The target is polyketide cyclase.

Target sequence: MKIYTEIEIQASDEQVWNLLTDFASFPRWNLFIRQINGSLIEGAQLTVYFQPPGKNIMTFRPTVITVEPNRKLRWLGHFLIPGLLTGEHSFIIETLASDLVRFIQQESFHGLLVPLLARRLNIDVRQGFEAMNQTLKTKAEHIYQSQFTIS

Starting binder sequence: DDDESPFDLHRKVIRKAAKYDPDRARKFLAAVDRIEEEGEGFDELASNFYFFGKTFRELLRELDR

Here is the predicted structure of the unmutated complex.
């Protein structure tokens, strides 16, 4: 099962990447991923606290698979016993112009329970991604615009 | 019921999913038993068992019509 969202952000790929990877800032702006602890290093394990709209916070301990600065962050983790419910997530920044990107979130769910949970996952997780997309856009565009309103 | 163990709720959902892969379902049922008995290595995942317990209770009610 796959989930895909995208949003255009009027900012540079570096500005979006820096905000996406500034984990300490997430509690202040990110309406879906409330907190991340750990080092953004391929092979390292993170602790991610996320909250689908209207749900309790969940803890997720993914392994970082890919870190391509200004372009891609990918991780893989198990929500329960390995193989029962597994999620692979990608954040992708596509450069459209020097000050315009397409920010993409992709999720692939695998495991024995996916057929039973597919509808719930598709609704709750998609809503979470769209909430994060909008809050990331708002924050990144504020940072971008602040470059032009100086003295 | 509301007093049902999160581990029992997991077992019920895994049994409902067994038709998709019976061999994997049997291995996961054994793994749930081991986790419940030993409790090791899942402290940060413990909230996920309770979170999915609520979701699984709702799912089981839907599957029962």
């Amino acid at each position: 099962m796959k989930i895909y969202t995208e949003i255009e952000i009027q900012a540079s790929d570096e500005q979006v990447w820096n905000l996406l990877t500034d984990f300490a800032s997430f509690p202040r702006w990110n309406l879906f991923i409330r907190q991340i602890n750990g080092s953004l290093i391929e092979g390292a394990q993170l602790t991610v606290y996320f909250q689908p709209p209207g749900k309790n916070i969940m803890t997720f301990r993914p392994t970082v698979i890919t870190v391509e600065p200004n372009r891609k962050l990918r991780w893989l983790g198990h929500f329960l016993i390995p193989g029962l419910l597994t999620g692979e997530h990608s954040f992708i920044i596509e450069t459209l112009a020097s000050d315009l990107v397409r920010f993409i979130q992709q999720e692939s769910f695998h495991g024995l329970l996916v057929p039973l949970l597919a509808r719930r996952l598709n609704i709750d997780v998609r809503q979470g991604f769209e909430a994060m997309n909008q809050t990331l856009k708002t924050k990144a565009e504020h940072i971008y615009q602040s470059q032009f309103t100086i003295s | 019921d509301d007093d049902e163990s999160p581990f029992d709720l997991h077992r019920k959902v895994i049994r409902k999913a067994a038709k998709y892969d019976p061999d994997r379902a049997r291995k996961f049922l054994a793994a749930v038993d081991r986790i419940e008995e030993e409790g090791e290595g899942f402290d940060e995942l413990a909230s996920n068992f309770y979170f999915f317990g609520k979701t699984f209770r709702e799912l089981l009610r839907e599957l029962d019509r």

Nothing here is measured experimentally: all structures and binding effects are computational predictions.

The first variant changes binder Phe51 to Val and Phe52 to His, and the predicted call is worse. In the starting design, which serves as the baseline, both rings project from helix 3 onto target Met58, and Phe52 also meets target Phe79, Leu80 and Leu85. The variant has no reliable placement. A smaller side chain and a more polar one plausibly cover this greasy patch less well, so the baseline stays.

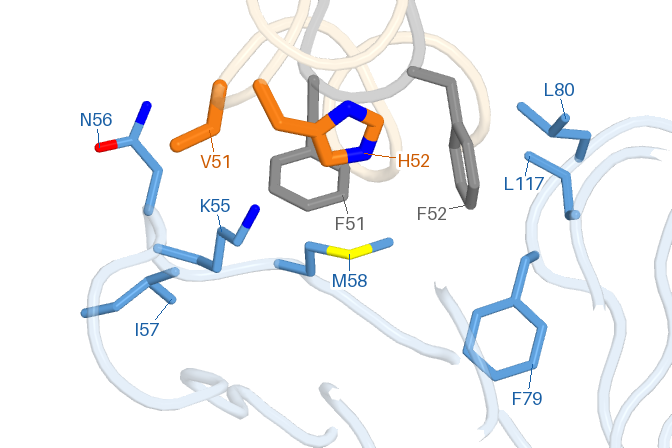
Phe51 to Val and Phe52 to His, overlaid on the baseline pose near target Met58, Phe79 and Leu80, with old side chains gray, new ones orange and target residues blue. Each close-up shows one of several predicted models, with close polar atoms joined by dashes; the text follows the consensus of the predictions, so the two can differ.

Applied to this binder, Phe28 to Tyr with Phe56 to Trp is predicted to be neutral. On helix 2, Tyr28 keeps its contacts with target Ile81, Gly83, Leu84 and Leu112 and adds a hydrogen bond to the Gly83 backbone. Trp56 retains target Leu117 but loses Leu113, while binder Phe52 leaves target Leu85. Gains and losses may cancel, and neither mutation is kept.

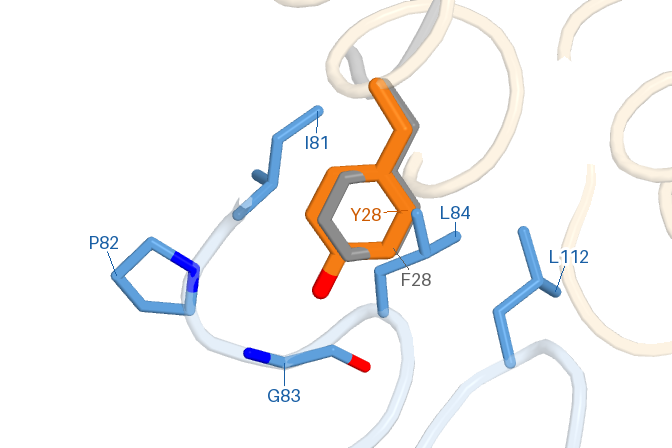
Phe28 to Tyr beside target Ile81, Gly83, Leu84 and Leu112.

Relative to the baseline, Asn48 to Gln with Leu59 to Val is expected to bind about the same. Asn48 hydrogen-bonds to the target backbone at Thr59 and Phe79. The longer Gln bonds to Thr59 and Leu80 and lies against Met58 and Phe79. However, Val59 only grazes target Leu116 and Arg120, where Leu sat snugly, which may offset any benefit. The baseline is unchanged.

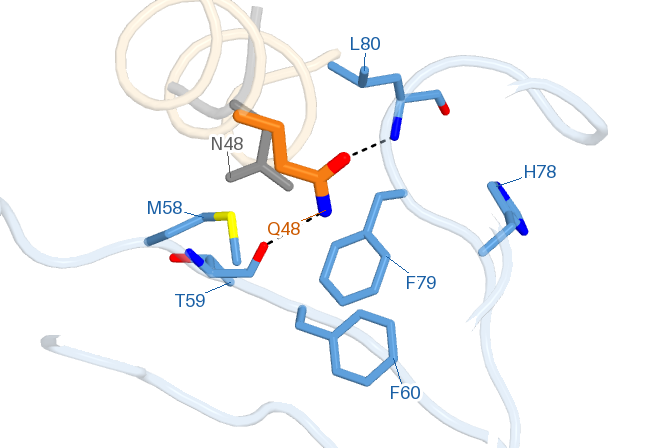
Asn48 to Gln among target Met58, Thr59, Phe79 and Leu80.

Asn48 to Gln with Thr55 to Val is predicted to be strongly affinity-enhancing. Gln48 again touches target Met58 and bonds to the Thr59 and Leu80 backbone. As before, binder Ser47 gains a bond to target Thr59, and binder Phe56 reaches target Leu80. Val55, like Thr, only brushes target Leu117. Keeping Leu59, or removing a hydroxyl beside a hydrophobic surface, could explain the contrast with the previous variant. Both mutations enter the baseline.

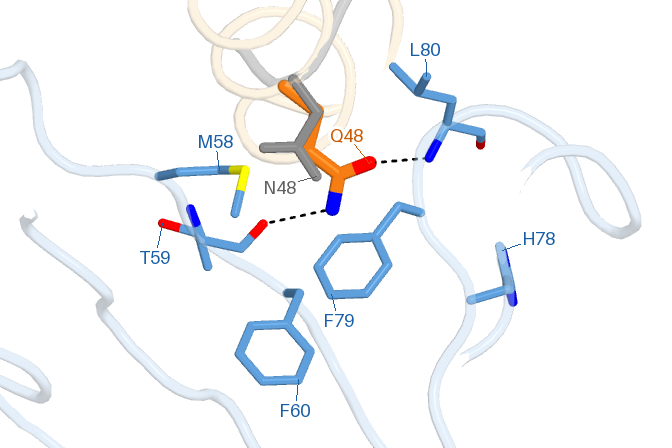
Asn48 to Gln with target Met58, Thr59 and Leu80 around it.

For Tyr20 to Phe, Ser47 to Ala and Tyr50 to Gly, the predicted call is better. Phe20, on helix 1, covers target Pro115 and Leu116 as Tyr did. Ala47 gives up the bond to target Thr59, and Gly50 lightly meets target Asn56 where Tyr had no stable partner. Binder Leu59 gains contact with target Leu116, but binder Ala31 and Glu44 lose contacts. These changes do not clearly explain the gain. All three mutations are carried forward.

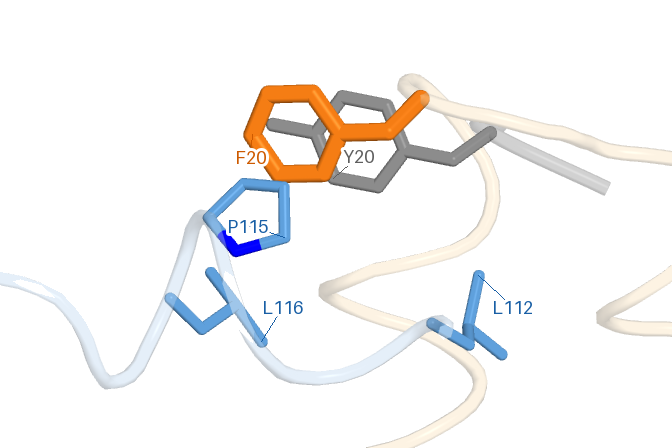
Tyr20 to Phe next to target Leu112, Pro115 and Leu116.

Combining Ile14 to Val, Glu44 to Ile and Phe51 to Arg is predicted to be highly detrimental. In the baseline, Ile14 rests on target Leu84, Glu44 hydrogen-bonds to target His78, and Phe51 lies across target Pro52, Asn56 and Met58. No dependable complex emerges. Shortening one contact, removing a bond and replacing a ring with a charge could each contribute, and the variant is dropped.

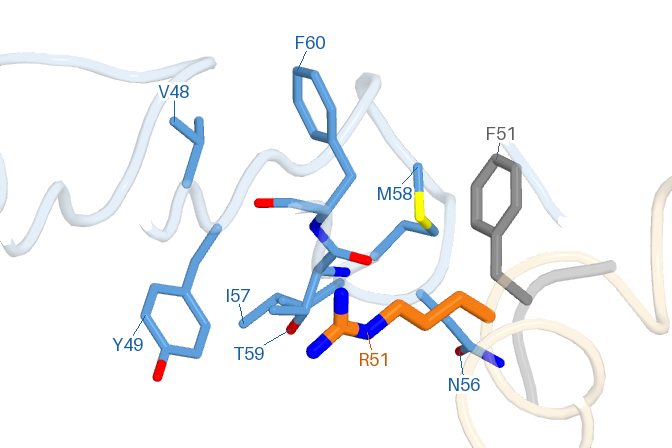
Phe51 to Arg, overlaid on the baseline pose near target Asn56, Ile57 and Met58.

Against the same baseline, Val13 to Phe, Phe20 to Met and Phe51 to Arg together are expected to bind far worse. The binding position is again uncertain. Phe13 may crowd target Leu113, which Val already reaches, and Met20 offers no flat ring to target Pro115 and Leu116. Arg51 is shared with the previous variant, making it a suspect, though it is never tested alone. None is kept.

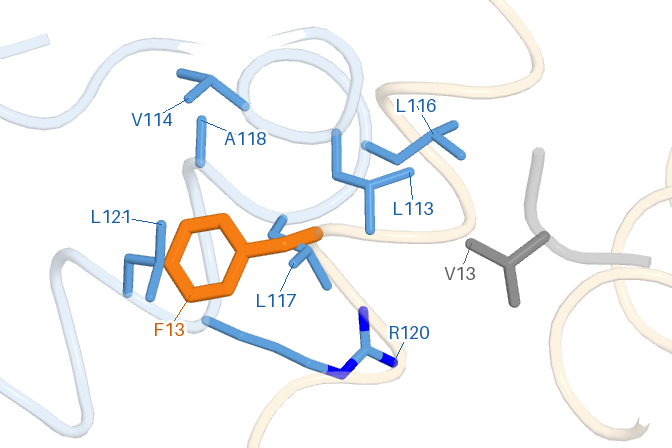
Val13 to Phe, overlaid on the baseline pose near target Leu113, Leu116 and Leu117.

Ile35 to Leu, Phe51 to Tyr and Phe52 to Gln are jointly predicted to be strongly affinity-reducing. Leu35 preserves the contact with target Ile81, but Tyr51 trades its predecessor's partners for target Thr59. Gln52 keeps only target Phe79, losing Met58, Leu80 and Leu85, and binder Gln48 loses its bond to target Thr59. A polar amide in this hydrophobic cluster is a likely cost, despite new contacts farther along helix 3. The baseline stands.

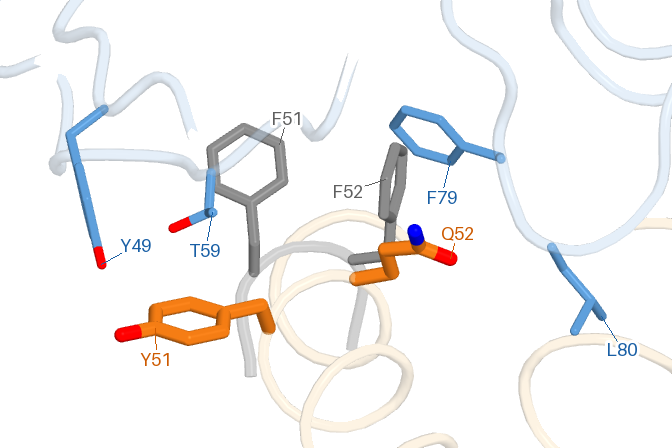
Phe51 to Tyr and Phe52 to Gln near target Thr59, Phe79 and Leu80, with the old binder overlaid on the new pose.

With Ala25 to Gly and Phe52 to Trp, the predicted call is far worse. The variant finds no convincing orientation. Ala25 barely reaches target Leu112, but Gly could loosen helix 2. Trp is hydrophobic, yet may be too bulky for the space Phe52 fills among target Met58, Phe79, Leu80 and Leu85. Both are discarded.

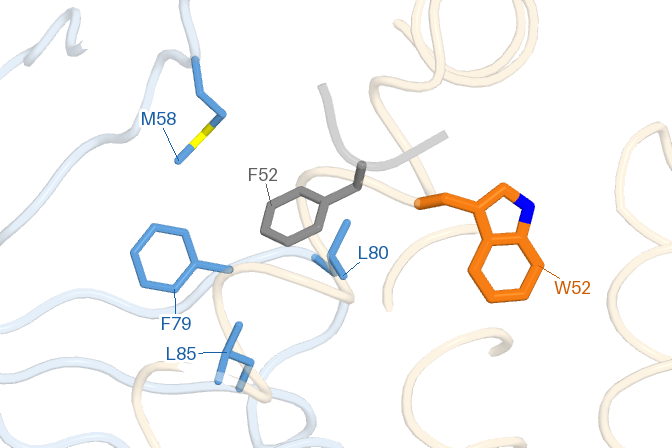
Phe52 to Trp, overlaid on the baseline pose among target Met58, Phe79, Leu80 and Leu85.

In this binder, Ala25 to Leu, Glu44 to Lys and Glu62 to Gln are predicted to harm binding severely. Baseline Glu44 bonds to target His78, and Glu62 forms a salt bridge with target Arg120. The variant removes both acids and adds bulk at the small Ala25 site. With no trustworthy pose, the cause remains open, and the baseline is retained.

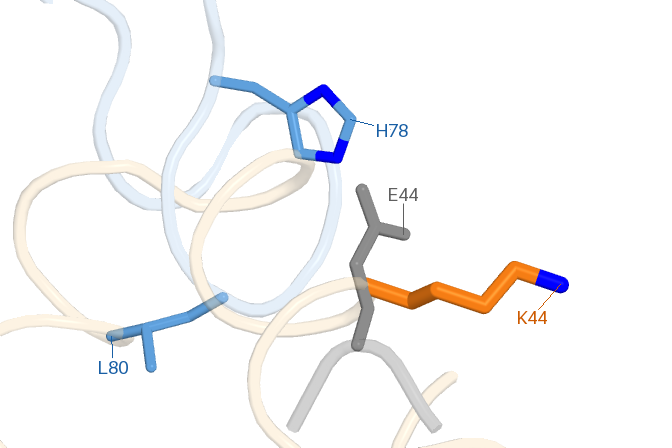
Glu44 to Lys, overlaid on the baseline pose beside target His78 and Leu80.

Compared with the baseline, Leu45 to Trp with Val55 to Tyr is expected to bind worse. Trp45 still meets target Leu80. Tyr55 reaches much farther than Val, touching target Lys55, Asn56, Met58 and Leu121 and hydrogen-bonding to Asp124. But the binder shifts, and its Gln48 loses the bonds to the target backbone at Thr59 and Leu80. The new contacts apparently do not repay that displacement, so the pair is left behind.

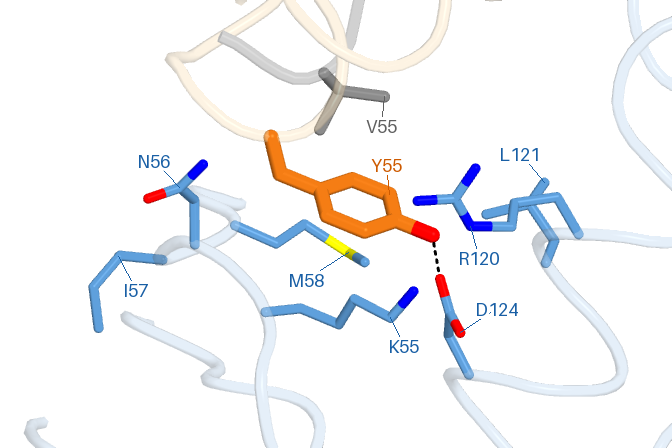
Val55 to Tyr near target Met58, Leu121 and Asp124, with the old binder overlaid on the new pose.

The set Ala25 to Val, Leu59 to Thr and Glu62 to Asp is predicted to be strongly affinity-reducing. Its placement is unresolved. Thr is shorter and more polar than the Leu59 that lies against target Leu116 and Arg120, and Asp may fall short of the salt bridge with Arg120. Val and Thr also favor helices less than the residues they replace. The baseline stays.

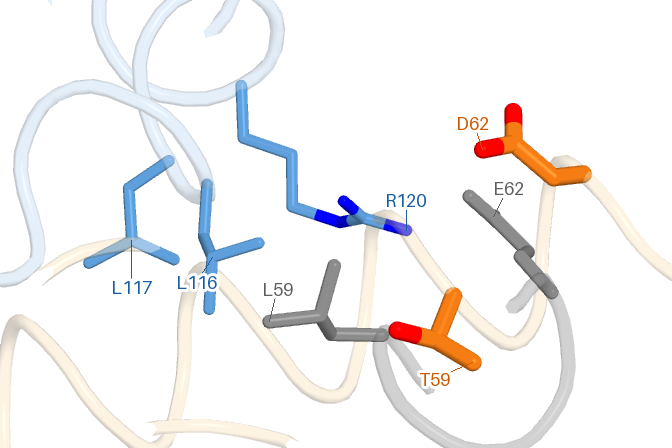
Leu59 to Thr and Glu62 to Asp, overlaid on the baseline pose by target Leu116, Leu117 and Arg120.

For Ile35 to Phe with Phe51 to Gly, the predicted call is far worse. No well-defined complex results. Gly removes the whole side chain that covers target Pro52, Asn56 and Met58, and may weaken helix 3, while Phe35 may fit target Ile81 less comfortably than Ile. Neither is adopted.

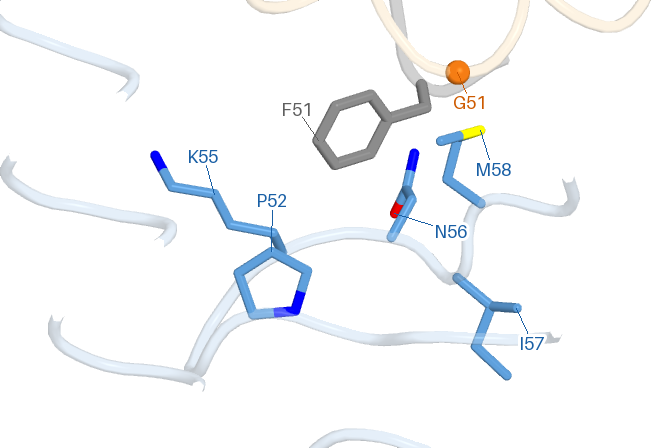
Phe51 to Gly, overlaid on the baseline pose near target Pro52, Asn56 and Met58.

Applied together, His10 to Thr, Phe49 to Met and Phe51 to Tyr are predicted to be highly beneficial. Thr10 meets target Phe79 where His met Leu80, and Met49 grazes Phe79 where Phe had no lasting contact. Tyr51 keeps target Pro52 and Met58, adds Lys55 and Leu121, and hydrogen-bonds to Asp124 and, backbone to backbone, to Ile57. A ring with a polar tip seems suited to this mixed surface. Yet Tyr51 made none of these contacts in the variant containing Gln52, so context appears to matter, and credit belongs to the trio. All three join the baseline.

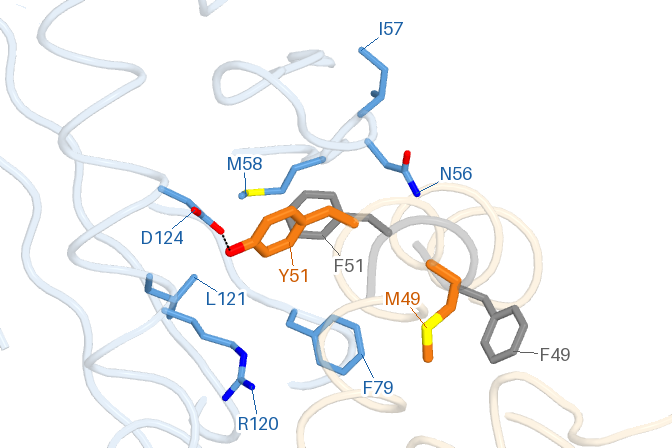
Phe51 to Tyr and Phe49 to Met with target Ile57, Met58, Phe79, Leu121 and Asp124.

Relative to this new baseline, Glu44 to Arg, Ala47 to Gly and Glu62 to Lys are expected to bind about the same. Arg44 leans on target Leu80, whereas Glu now only skims His78. Gly47 replaces Ala's nonpolar contact with target Thr59 by backbone hydrogen bonding. Lys62 forfeits the salt bridge with target Arg120, which suggests that the bridge is dispensable or compensated here. The mutations are not carried forward.

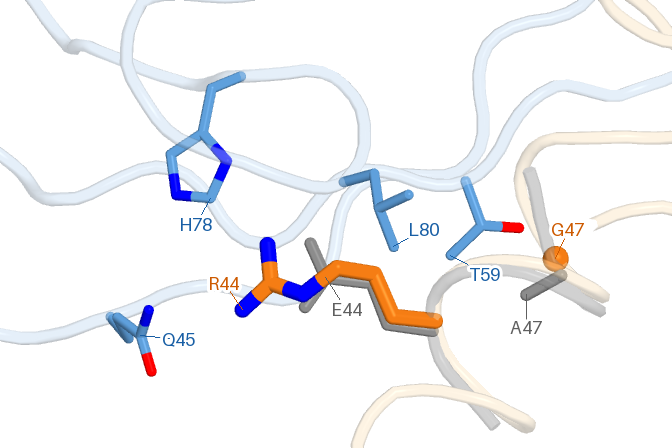
Ala47 to Gly and Glu44 to Arg near target Thr59, His78 and Leu80.

Thr10 to Leu with Phe28 to Leu is predicted to be affinity-reducing. Leu10 touches target Leu84 instead of Phe79. Leu28 keeps target Gly83, Leu84 and Leu112 but loses Ile81, and binder Arg24 loses its bond to the Gly83 backbone. Although helix 3 gains contacts with target Leu80, an aromatic ring may support this loop better. The baseline remains.

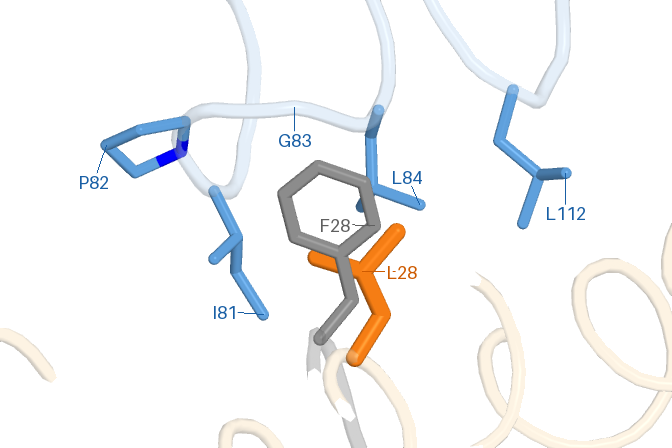
Phe28 to Leu beside target Ile81, Gly83, Leu84 and Leu112.

For Asp21 to Met, Tyr51 to Ile and Glu58 to Asp, the predicted call is far worse. The variant cannot be placed reliably. Asp21, in a loop, only brushes target Leu112, as Glu58 does target Arg120. The likeliest loss is therefore Tyr51, since Ile has neither its reach nor a hydroxyl for target Asp124. The variant is set aside.

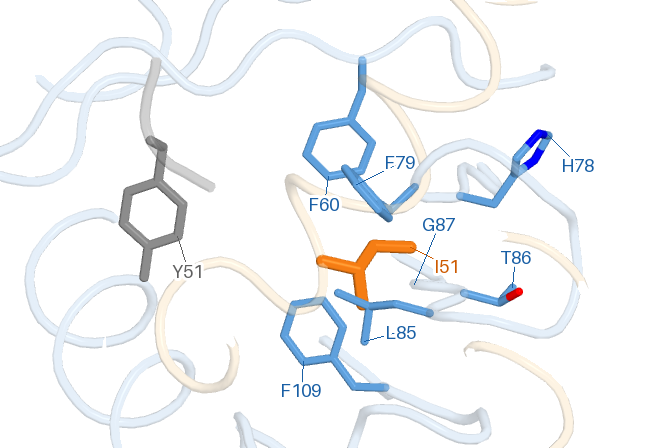
Tyr51 to Ile, overlaid on the baseline pose, with target Phe60, His78, Phe79 and Leu85 drawn.

In this binder, Val32 to Tyr, Ala47 to Thr and Phe56 to Val are predicted to be highly detrimental. The pose is again doubtful. Tyr32 adds bulk where Val just reaches target Leu80 and Ile81, Thr47 may crowd target Thr59, and Val56 probably cannot span target Phe79 and Leu117 as Phe does. None is retained.

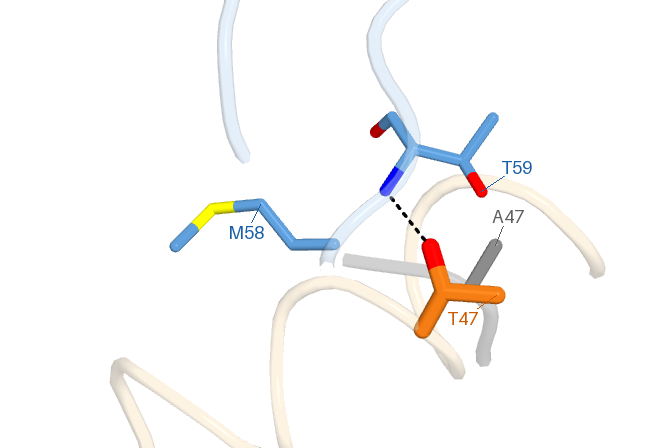
Ala47 to Thr, overlaid on the baseline pose next to target Met58 and Thr59.

The best design overall carries His10 to Thr, Tyr20 to Phe, Ser47 to Ala, Asn48 to Gln, Phe49 to Met, Tyr50 to Gly, Phe51 to Tyr and Thr55 to Val. It is predicted to bind far better than the start, with a confidently modelled interface.

Final binder sequence: DDDESPFDLTRKVIRKAAKFDPDRARKFLAAVDRIEEEGEGFDELAAQMGYFGKVFRELLRELDR

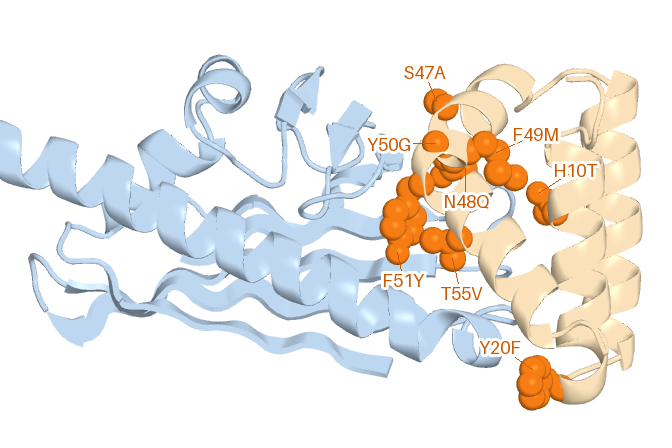
The final complex, with the target pale blue, the binder pale orange and the side chains that differ from the start as orange spheres.

Against this target, the predictions favor a closely fitted hydrophobic face with a few well-placed hydrogen bonds, though the mutations come in groups and individual roles are inferred. Binder helix 3 carries the center. It favors Phe52 among target Met58, Phe60, Phe79 and Leu85, Tyr51 reaching target Asp124, and Gln48 bonding to the target backbone at Thr59, His78 and Leu80. Small residues suit binder positions 47, 50 and 55, an aromatic suits 56, and Leu suits 59.

On the other helices, the predictions favor an aromatic at binder position 28 and Ile35 against the target loop from Leu80 to Leu84, with binder Arg24 bonding to its backbone. Binder Val13, Ala17 and Phe20 cover the target's nonpolar stretch from Leu112 to Leu116. Charge at binder positions 44 and 62 appears more negotiable.

The predictions argue against small, branched or charged side chains at binder position 51, polar or oversized ones at 52, and added bulk that pulls Gln48 from its backbone partners. Every variant replacing binder Ala25 also fares poorly, so that residue is safest left alone.